Researcher: A binder at this site on glutaredoxin-1 from Tylenchina has to cover exposed aromatic and proline rings while accommodating the charged side chains around them. How does a nanobody meet both demands?

The target sequence is: MSDAKSFVDEKIQKYKVAVFSKSYCPFCHKAKNALESFSYKPNAFYWLEIEERPDCQEIQDYLHSITGGRSVPRVFVGGKFFGGGDDTAAAHKNGNLQKTLEGVGALQ

The starting nanobody is: EVQLVESGGGLVQPGRSLTLSCAASGFITSDYILGWYRQAPGKQRELVAAIYQGVTFIADSVKGRFTISRDNAKNSIYLQMNSLRPEDTALYYCAAVNIESDRRYWGQGTQVTVSS

Co-folded model of the target and the binder:
């Protein structure tokens, strides 16, 4: 069992929203703009920039194995993969992001 | 190796516009994120704008005043800077980031000075 698997799984399970990101990626900023339009309960929202971590590749490999993609962002809501940057922005525009966040109890 | 050459910097009055250009050489694929950073004296380098596969990011501090574009035929990106303010004074760097390796390539920078 890899350290990356344990690390990622812990964050996904602990937080209502968990996002793995790289700070230079426009798609990550797109997801961030959508998600930060809401107000979250304490300890509901986790955001990690992974590009400077020594285990970055291992994290991306594990994320690929559980989501089908290595790309960032990888957005998880309620312990389940929600989507990438485009998925998150589209869901924000059509109201589905709010419904999902309400449904898992993430919002204040 | 990717090489980046900036141009278009200079001294301008507040409220005026400048266009920065960055010509990329070497092999640039759709897997590269291209962007502009700036570093003012005594401050950390900050991301100003980036473009990747047609999606753009513009930093909040310059949103509504700066735009980024890419010309694939010329392998170039541009930063259009409108309504310039003294606080935009900085050394502006073009950057390319390989999304697989996270390796960053930097230009030498072009100075923008906004002063009356």
């Amino acid at each position: 069992m890899s350290d990356a698997k344990s690390f990622v799984d812990e964050k996904i399970q602990k937080y209502k929203v968990a996002v793995f990101s790289k700070s230079y990626c426009p798609f990550c900023h797109k997801a961030k703009n959508a998600l930060e339009s809401f107000s979250y309960k304490p300890n509901a929202f986790y955001w990690l920039e992974i590009e400077e971590r020594p285990d970055c590749q291992e994290i991306q490999d594990y994320l690929h194995s559980i989501t089908g993609g290595r790309s960032v962002p990888r957005v998880f809501v309620g312990g389940k993969f929600f989507g990438g940057g485009d998925d998150t922005a589209a869901a924000h525009k059509n109201g589905n992001l709010q419904k999902t966040l309400e449904g898992v109890g993430a919002l204040q | 190796e990717v090489q980046l050459v900036e141009s278009g910097g200079g001294l301008v009055q507040p409220g005026r516009s400048l266009t920065l250009s960055c010509a990329a050489s070497g092999f640039i694929t759709s897997d590269y994120i291209l962007g502009w950073y700036r570093q003012a004296p005594g401050k950390q380098r900050e991301l100003v704008a980036a473009i990747y596969q047609g999606v753009t990011f513009i930093a909040d501090s310059v949103k509504g005043r700066f735009t980024i574009s890419r010309d694939n035929a010329k392998n170039s990106i541009y930063l259009q800077m409108n309504s310039l303010r003294p606080e935009d004074t900085a050394l502006y760097y073009c950057a390319a980031v390989n999304i697989e390796s996270d390796r960053r390539y930097w230009g030498q920078g072009t100075q923008v000075t906004v002063s009356s």

Modeller: All structures and binding effects here are computed predictions, and none is measured. Numbering runs sequentially along each chain, not by an antibody scheme. Initially, the binder's CDR1 and CDR2 loops cover the target's Tyr24, Cys25, Pro26, Phe27 and His29, while CDR3 reaches its Lys22, Tyr24, Glu51 and Gln57. Each design is built from, and compared with, the best so far: the working design.

Researcher: What does V97I in CDR3 do?

Modeller: It ranks better and becomes the working design. Both side chains rest against the target's Tyr24, and isoleucine's extra carbon may fill the space beside that ring more fully. Meanwhile, the binder's Ala50 loses its close contact with target Pro26.

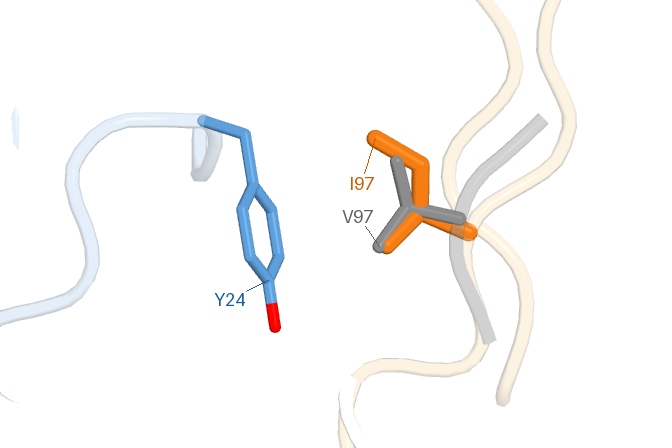
V97I beside target Tyr24, with the old side chain gray, the new one orange and the target blue. Only one of the repeated predictions is pictured each time, with dashes for its possible hydrogen bonds; only those that persist from model to model count as bonds in the text.

Researcher: And D102A, in the same loop?

Modeller: Predicted affinity decreases. The binder's Asp102 forms a salt bridge with target Lys22, hydrogen-bonds to Tyr24 and lies against Glu51. Alanine only grazes Lys22 and Tyr24. Losing the carboxylate probably costs more than binder Arg104 recovers by settling against Tyr24.

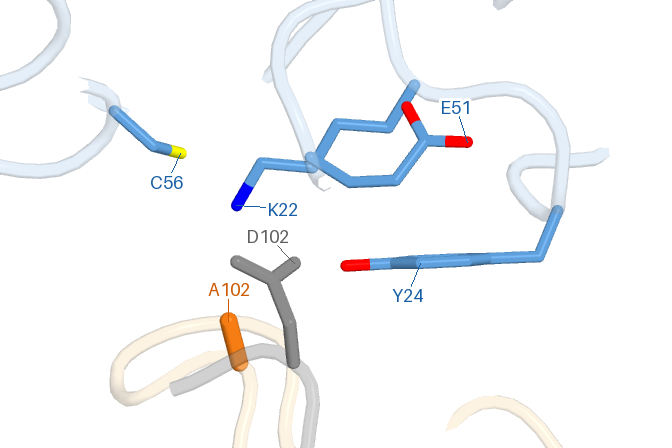
D102A with target Lys22, Tyr24 and Glu51.

Researcher: What about Y52G with F57Y, both in CDR2?

Modeller: The pair ranks worse. The binder's Tyr52 covers target Pro26 and Phe27, whereas glycine hardly reaches Pro26. Tyrosine at 57 keeps phenylalanine's contacts with target Pro26 and His29. The missing ring at 52 is a plausible cause, though neither replacement is isolated.

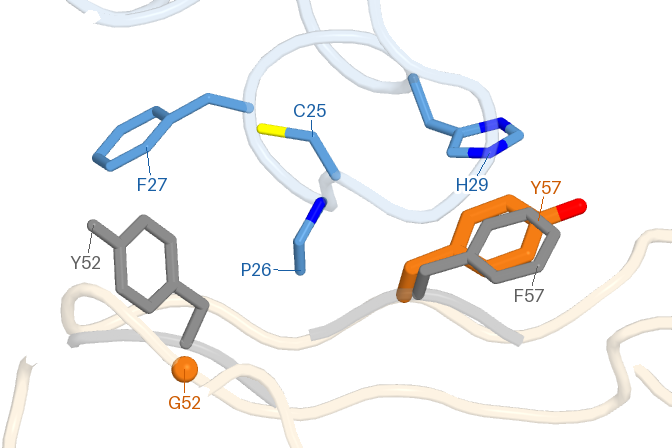
Y52G and F57Y with target Pro26, Phe27 and His29.

Researcher: How does A50M in CDR2 fare?

Modeller: It is predicted to destabilize the complex. Alanine only skims the target's Tyr24 and Pro26, and the longer methionine does no more. The contacts leave this result unexplained.

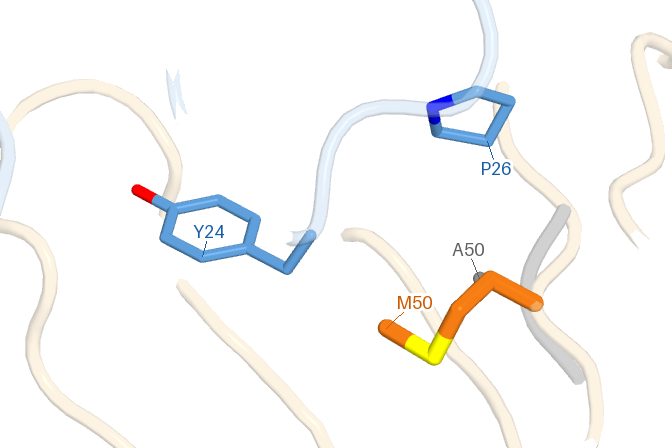
A50M near target Tyr24 and Pro26.

Researcher: What happens with I33L in CDR1?

Modeller: This design ranks worse. Isoleucine sits against the target's Tyr24, Cys25 and Pro26, and leucine gives up Cys25. The two are equal in size, so shape probably matters: isoleucine branches at the beta carbon, next to the backbone, and leucine one carbon farther out.

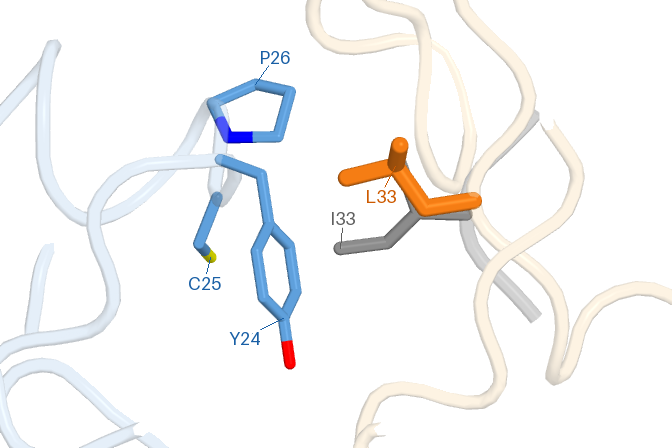
I33L with target Tyr24, Cys25 and Pro26.

Researcher: And A50S together with D102P?

Modeller: Predicted affinity is about unchanged, and the working design stays. Proline loses aspartate's salt bridge and hydrogen bond and finds no lasting target contact. Serine at 50 gains a hydrogen bond to the target's Tyr24 backbone and meets Pro26, while binder Arg104 leans on Tyr24. These gains may offset the loss.

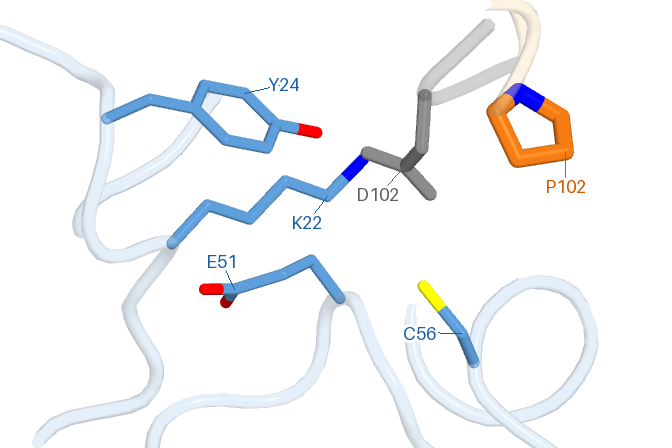
D102P with target Lys22, Tyr24 and Glu51.

Researcher: What comes of V55W in CDR2 with I99L in CDR3?

Modeller: They rank worse, and the binder shifts on the target. Position 55 trades target Phe27 for His29 while keeping Pro26. Position 99 loses a backbone hydrogen bond to target Lys22 and its contacts with Tyr24 and Cys25, only brushing Pro26 and Phe27 instead. The binder's Ile33, Tyr52 and Phe57 also shed contacts. Tryptophan's bulk, leucine's shape or both could be responsible.

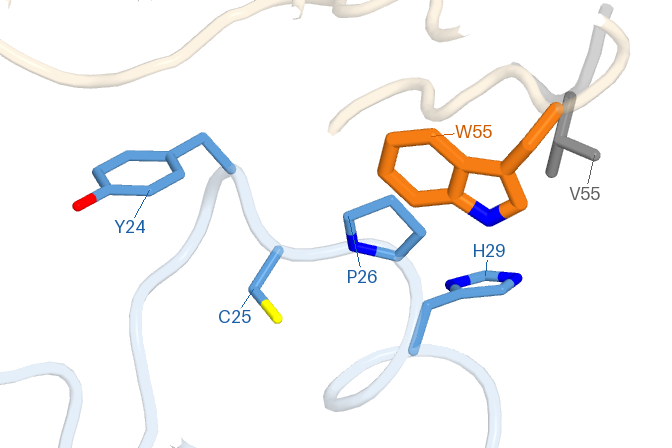
V55W near target Pro26 and His29, with the old binder overlaid on the new pose.

Researcher: How about the CDR2 neighbours V55Q and T56I?

Modeller: Modelled affinity decreases. Valine spans the target's Pro26 and Phe27, but glutamine holds only Phe27, and position 56 loses its faint touch on Pro26. The binder's Tyr37 and Leu47 gain contacts as its Ile33 and Tyr52 lose some. A polar amide may suit these rings poorly, although the pairing obscures the cause.

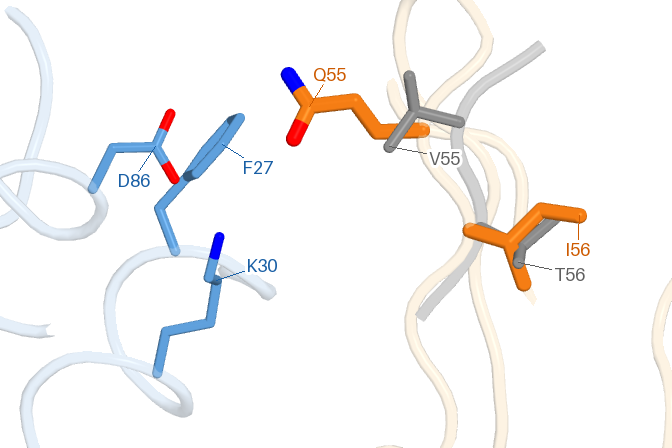
V55Q and T56I with target Phe27, Lys30 and Asp86, the old binder overlaid on the new pose.

Researcher: What about F57N with E100Y in CDR3?

Modeller: That combination is predicted to destabilize the complex. Asparagine still meets the target's Pro26 and His29, but offers less nonpolar surface. In the working design, Glu100 forms a salt bridge with target Arg70; tyrosine instead has a backbone hydrogen bond to Gln57. Either the lost charge or the added polarity at 57 could matter.

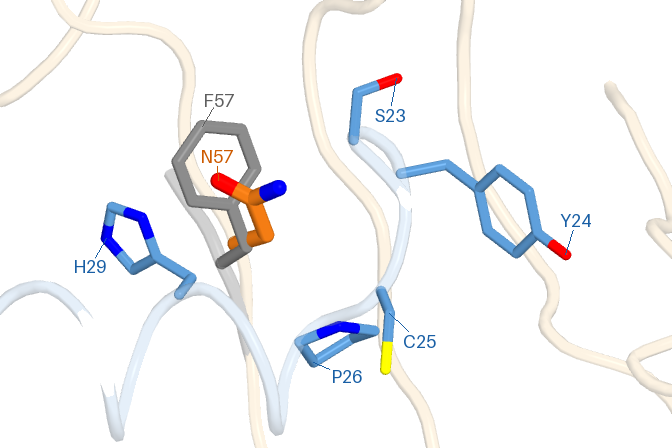
F57N with target Tyr24, Pro26 and His29.

Researcher: And Y52F with I58Y in CDR2?

Modeller: The design ranks worse. Phenylalanine lacks tyrosine's hydroxyl but still covers the target's Pro26 and Phe27, and neither residue at 58 engages the target consistently. Binder Arg104 even gains contact with Tyr24, so the interface offers no clear reason.

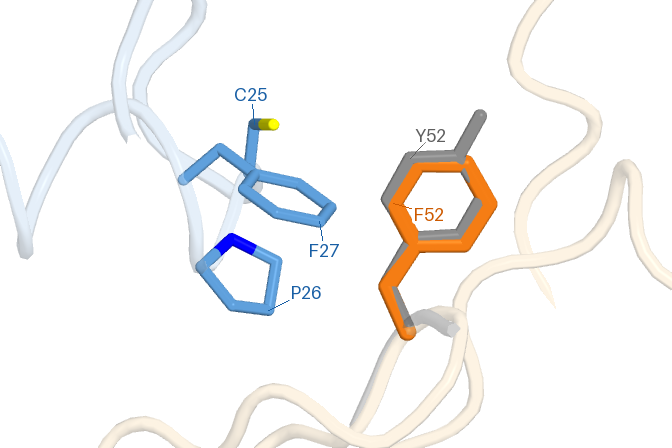
Y52F with target Cys25, Pro26 and Phe27.

Researcher: What does I58Y do alone?

Modeller: It also ranks worse, again without a persistent target contact before or after. An effect on the binder's own loop is possible. This replacement could account for the previous result, so that design does not show that the hydroxyl at 52 is needed.

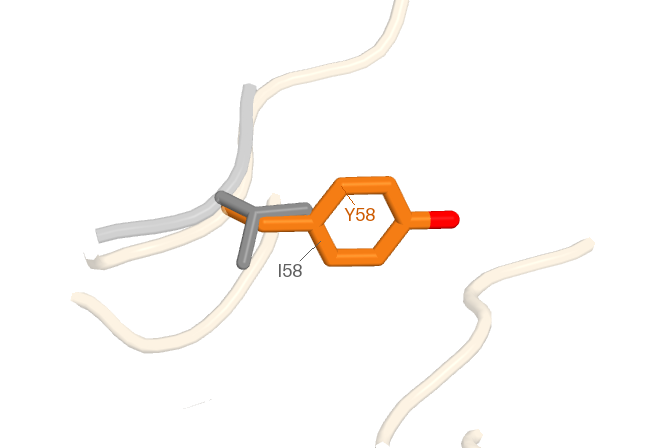
I58Y, with no target residue close enough to draw.

Researcher: How do Y52W and D102Y fare together?

Modeller: Predicted affinity decreases sharply. The binder cannot be placed reliably, so its new contacts are unknown. The original residues engage separate target patches, Pro26 and Phe27 for position 52, and Lys22, Tyr24 and Glu51 for 102. Enlarging both may disrupt the fit.

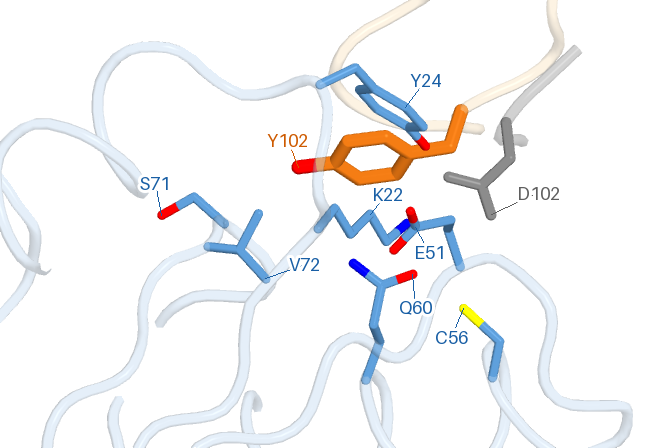
D102Y with target residues including Lys22, Tyr24 and Glu51.

Researcher: What about T56S with I99E?

Modeller: They rank about level with the working design and are not kept. Serine, like threonine, just brushes target Pro26. Glutamate at 99 loses isoleucine's contacts with target Tyr24 and Cys25 but preserves the backbone hydrogen bond to Lys22. Such a bond needs no particular side chain, which may explain the tolerance.

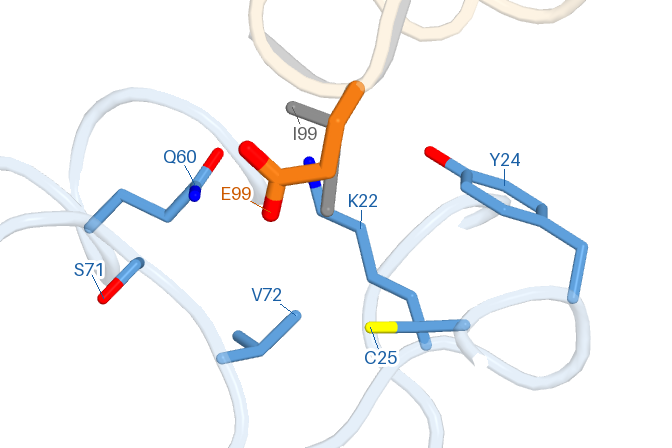
I99E with target Lys22, Tyr24 and Cys25.

Researcher: And V55Y with F57W?

Modeller: This pair ranks far worse. Tyrosine keeps the target's Pro26 and Phe27 and adds Lys30, while tryptophan keeps Pro26 and His29. Those contacts do not explain the drop, though two enlarged side chains so close together might crowd the loop.

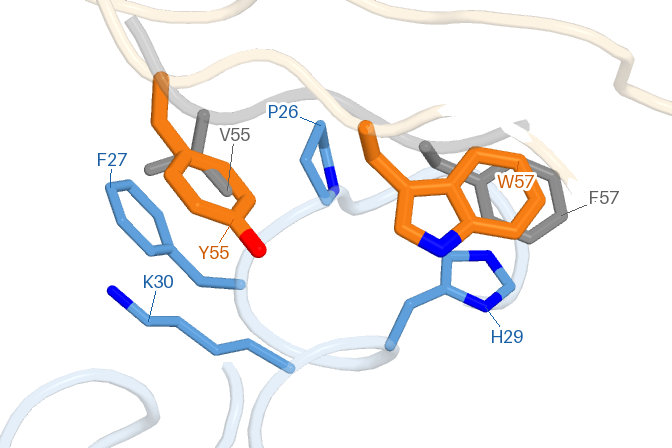
V55Y and F57W with target Pro26, Phe27, His29 and Lys30.

Researcher: What happens when I33L is paired with Y52M?

Modeller: The prediction is a destabilized complex. Leucine again loses the target's Cys25, and methionine keeps Phe27 but lets go of Pro26. A flexible chain may cover proline less well than a flat ring does, but I33L is already unfavorable alone, so methionine's share is uncertain.

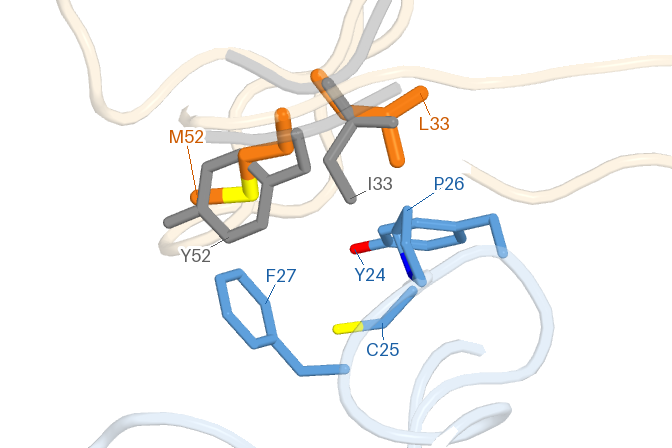
I33L and Y52M with target Tyr24, Cys25, Pro26 and Phe27.

Researcher: How about F57Y with E100D?

Modeller: Predicted affinity increases, and both replacements join V97I in the working design. Tyrosine retains the contacts with target Pro26 and His29. Aspartate keeps the salt bridge to target Arg70 and adds a backbone hydrogen bond to Gln57. The shorter acid may let the loop make both at once, though the gain cannot be assigned to either replacement alone.

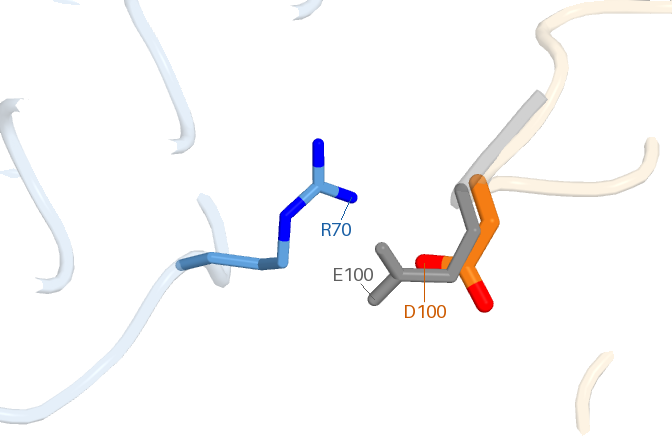
E100D with target Arg70.

Researcher: What do Y52P and Y57F do?

Modeller: They rank far worse, and no dependable binding arrangement emerges. Previously both tyrosines lie on target Pro26, with 52 also on Phe27 and 57 on His29. Earlier working designs accommodate phenylalanine at 57, so suspicion falls on proline, which removes an aromatic ring and constrains the backbone.

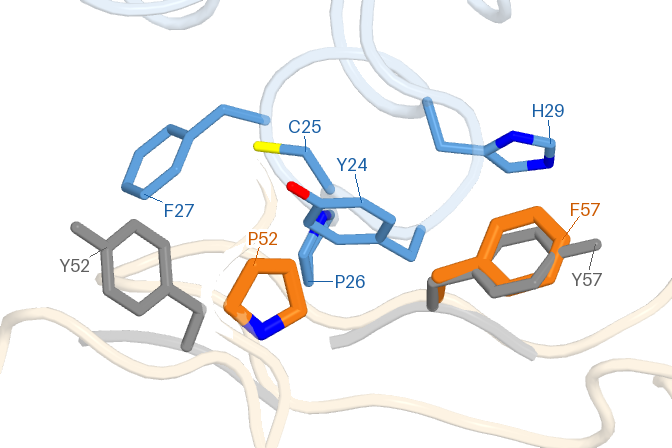
Y52P and Y57F overlaid on the earlier design's pose, with target Pro26, Phe27 and His29.

Researcher: And V55I?

Modeller: Computed affinity decreases. Isoleucine meets the target's Pro26 and Phe27 just as valine does, but binder Ile99 loses contact with target Tyr24. Even one extra carbon may alter how the binder sits, consistent with the other designs that enlarge position 55.

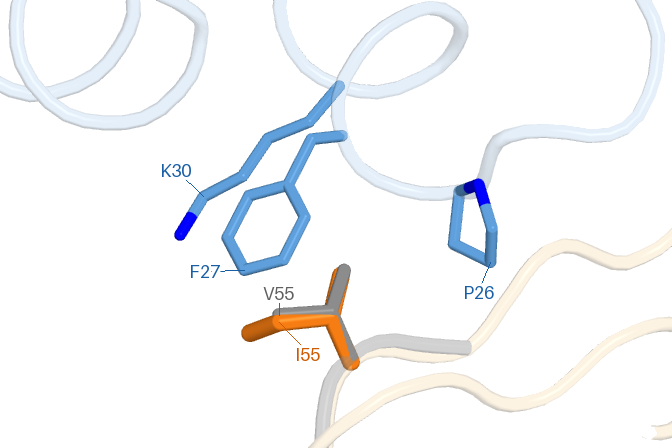
V55I with target Pro26, Phe27 and Lys30.

Researcher: What about I33V with Y57L?

Modeller: Together they are predicted to stabilize the complex, and both are carried forward. Valine keeps the target's Tyr24 and Pro26 but loses Cys25, while leucine preserves the contacts with Pro26 and His29. Binder Asp100 gains a backbone hydrogen bond to target Lys22. Since Cys25 is lost here too, branching may explain the I33L result better than that contact does, although the separate effects of this pair are unknown.

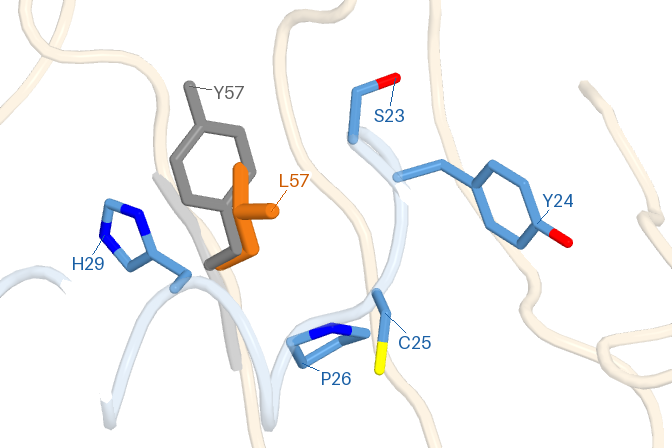
Y57L with target Tyr24, Pro26 and His29.

Researcher: Which design is best overall?

Modeller: The one carrying I33V, F57L, V97I and E100D relative to the start. It ranks far better than the starting nanobody, and its interface is predicted with confidence.

Its sequence is: EVQLVESGGGLVQPGRSLTLSCAASGFITSDYVLGWYRQAPGKQRELVAAIYQGVTLIADSVKGRFTISRDNAKNSIYLQMNSLRPEDTALYYCAAINIDSDRRYWGQGTQVTVSS

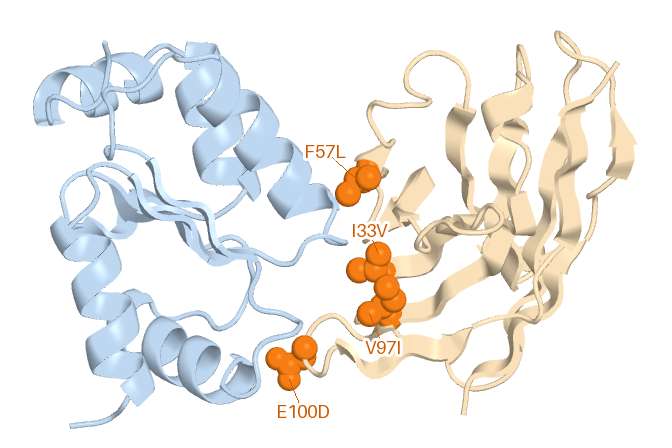
The whole final complex, with the target pale blue, the binder pale orange and side chains that differ from the start as orange spheres.

Researcher: What does this target want from a binder?

Modeller: The predictions favor closely fitted nonpolar side chains over the target's Tyr24, Pro26 and Phe27. On the binder, that means isoleucine at 97, a beta-branched residue at 33, compact valine at 55 and tyrosine retained at 52, although 52 is never changed alone. Position 57 covers target Pro26 and His29 and need not be aromatic, since leucine serves.

Around that patch, they favor aspartate at 100 and 102, facing the target's Arg70 and Lys22 respectively, with backbone hydrogen bonds from 99 and 100. They argue against enlarging 55, placing methionine at 50, leucine at 33 or tyrosine at 58, and removing the acid at 102 without compensating contacts. Designs with glycine or proline at 52, or with large aromatics introduced in pairs at the interface, are also disfavored.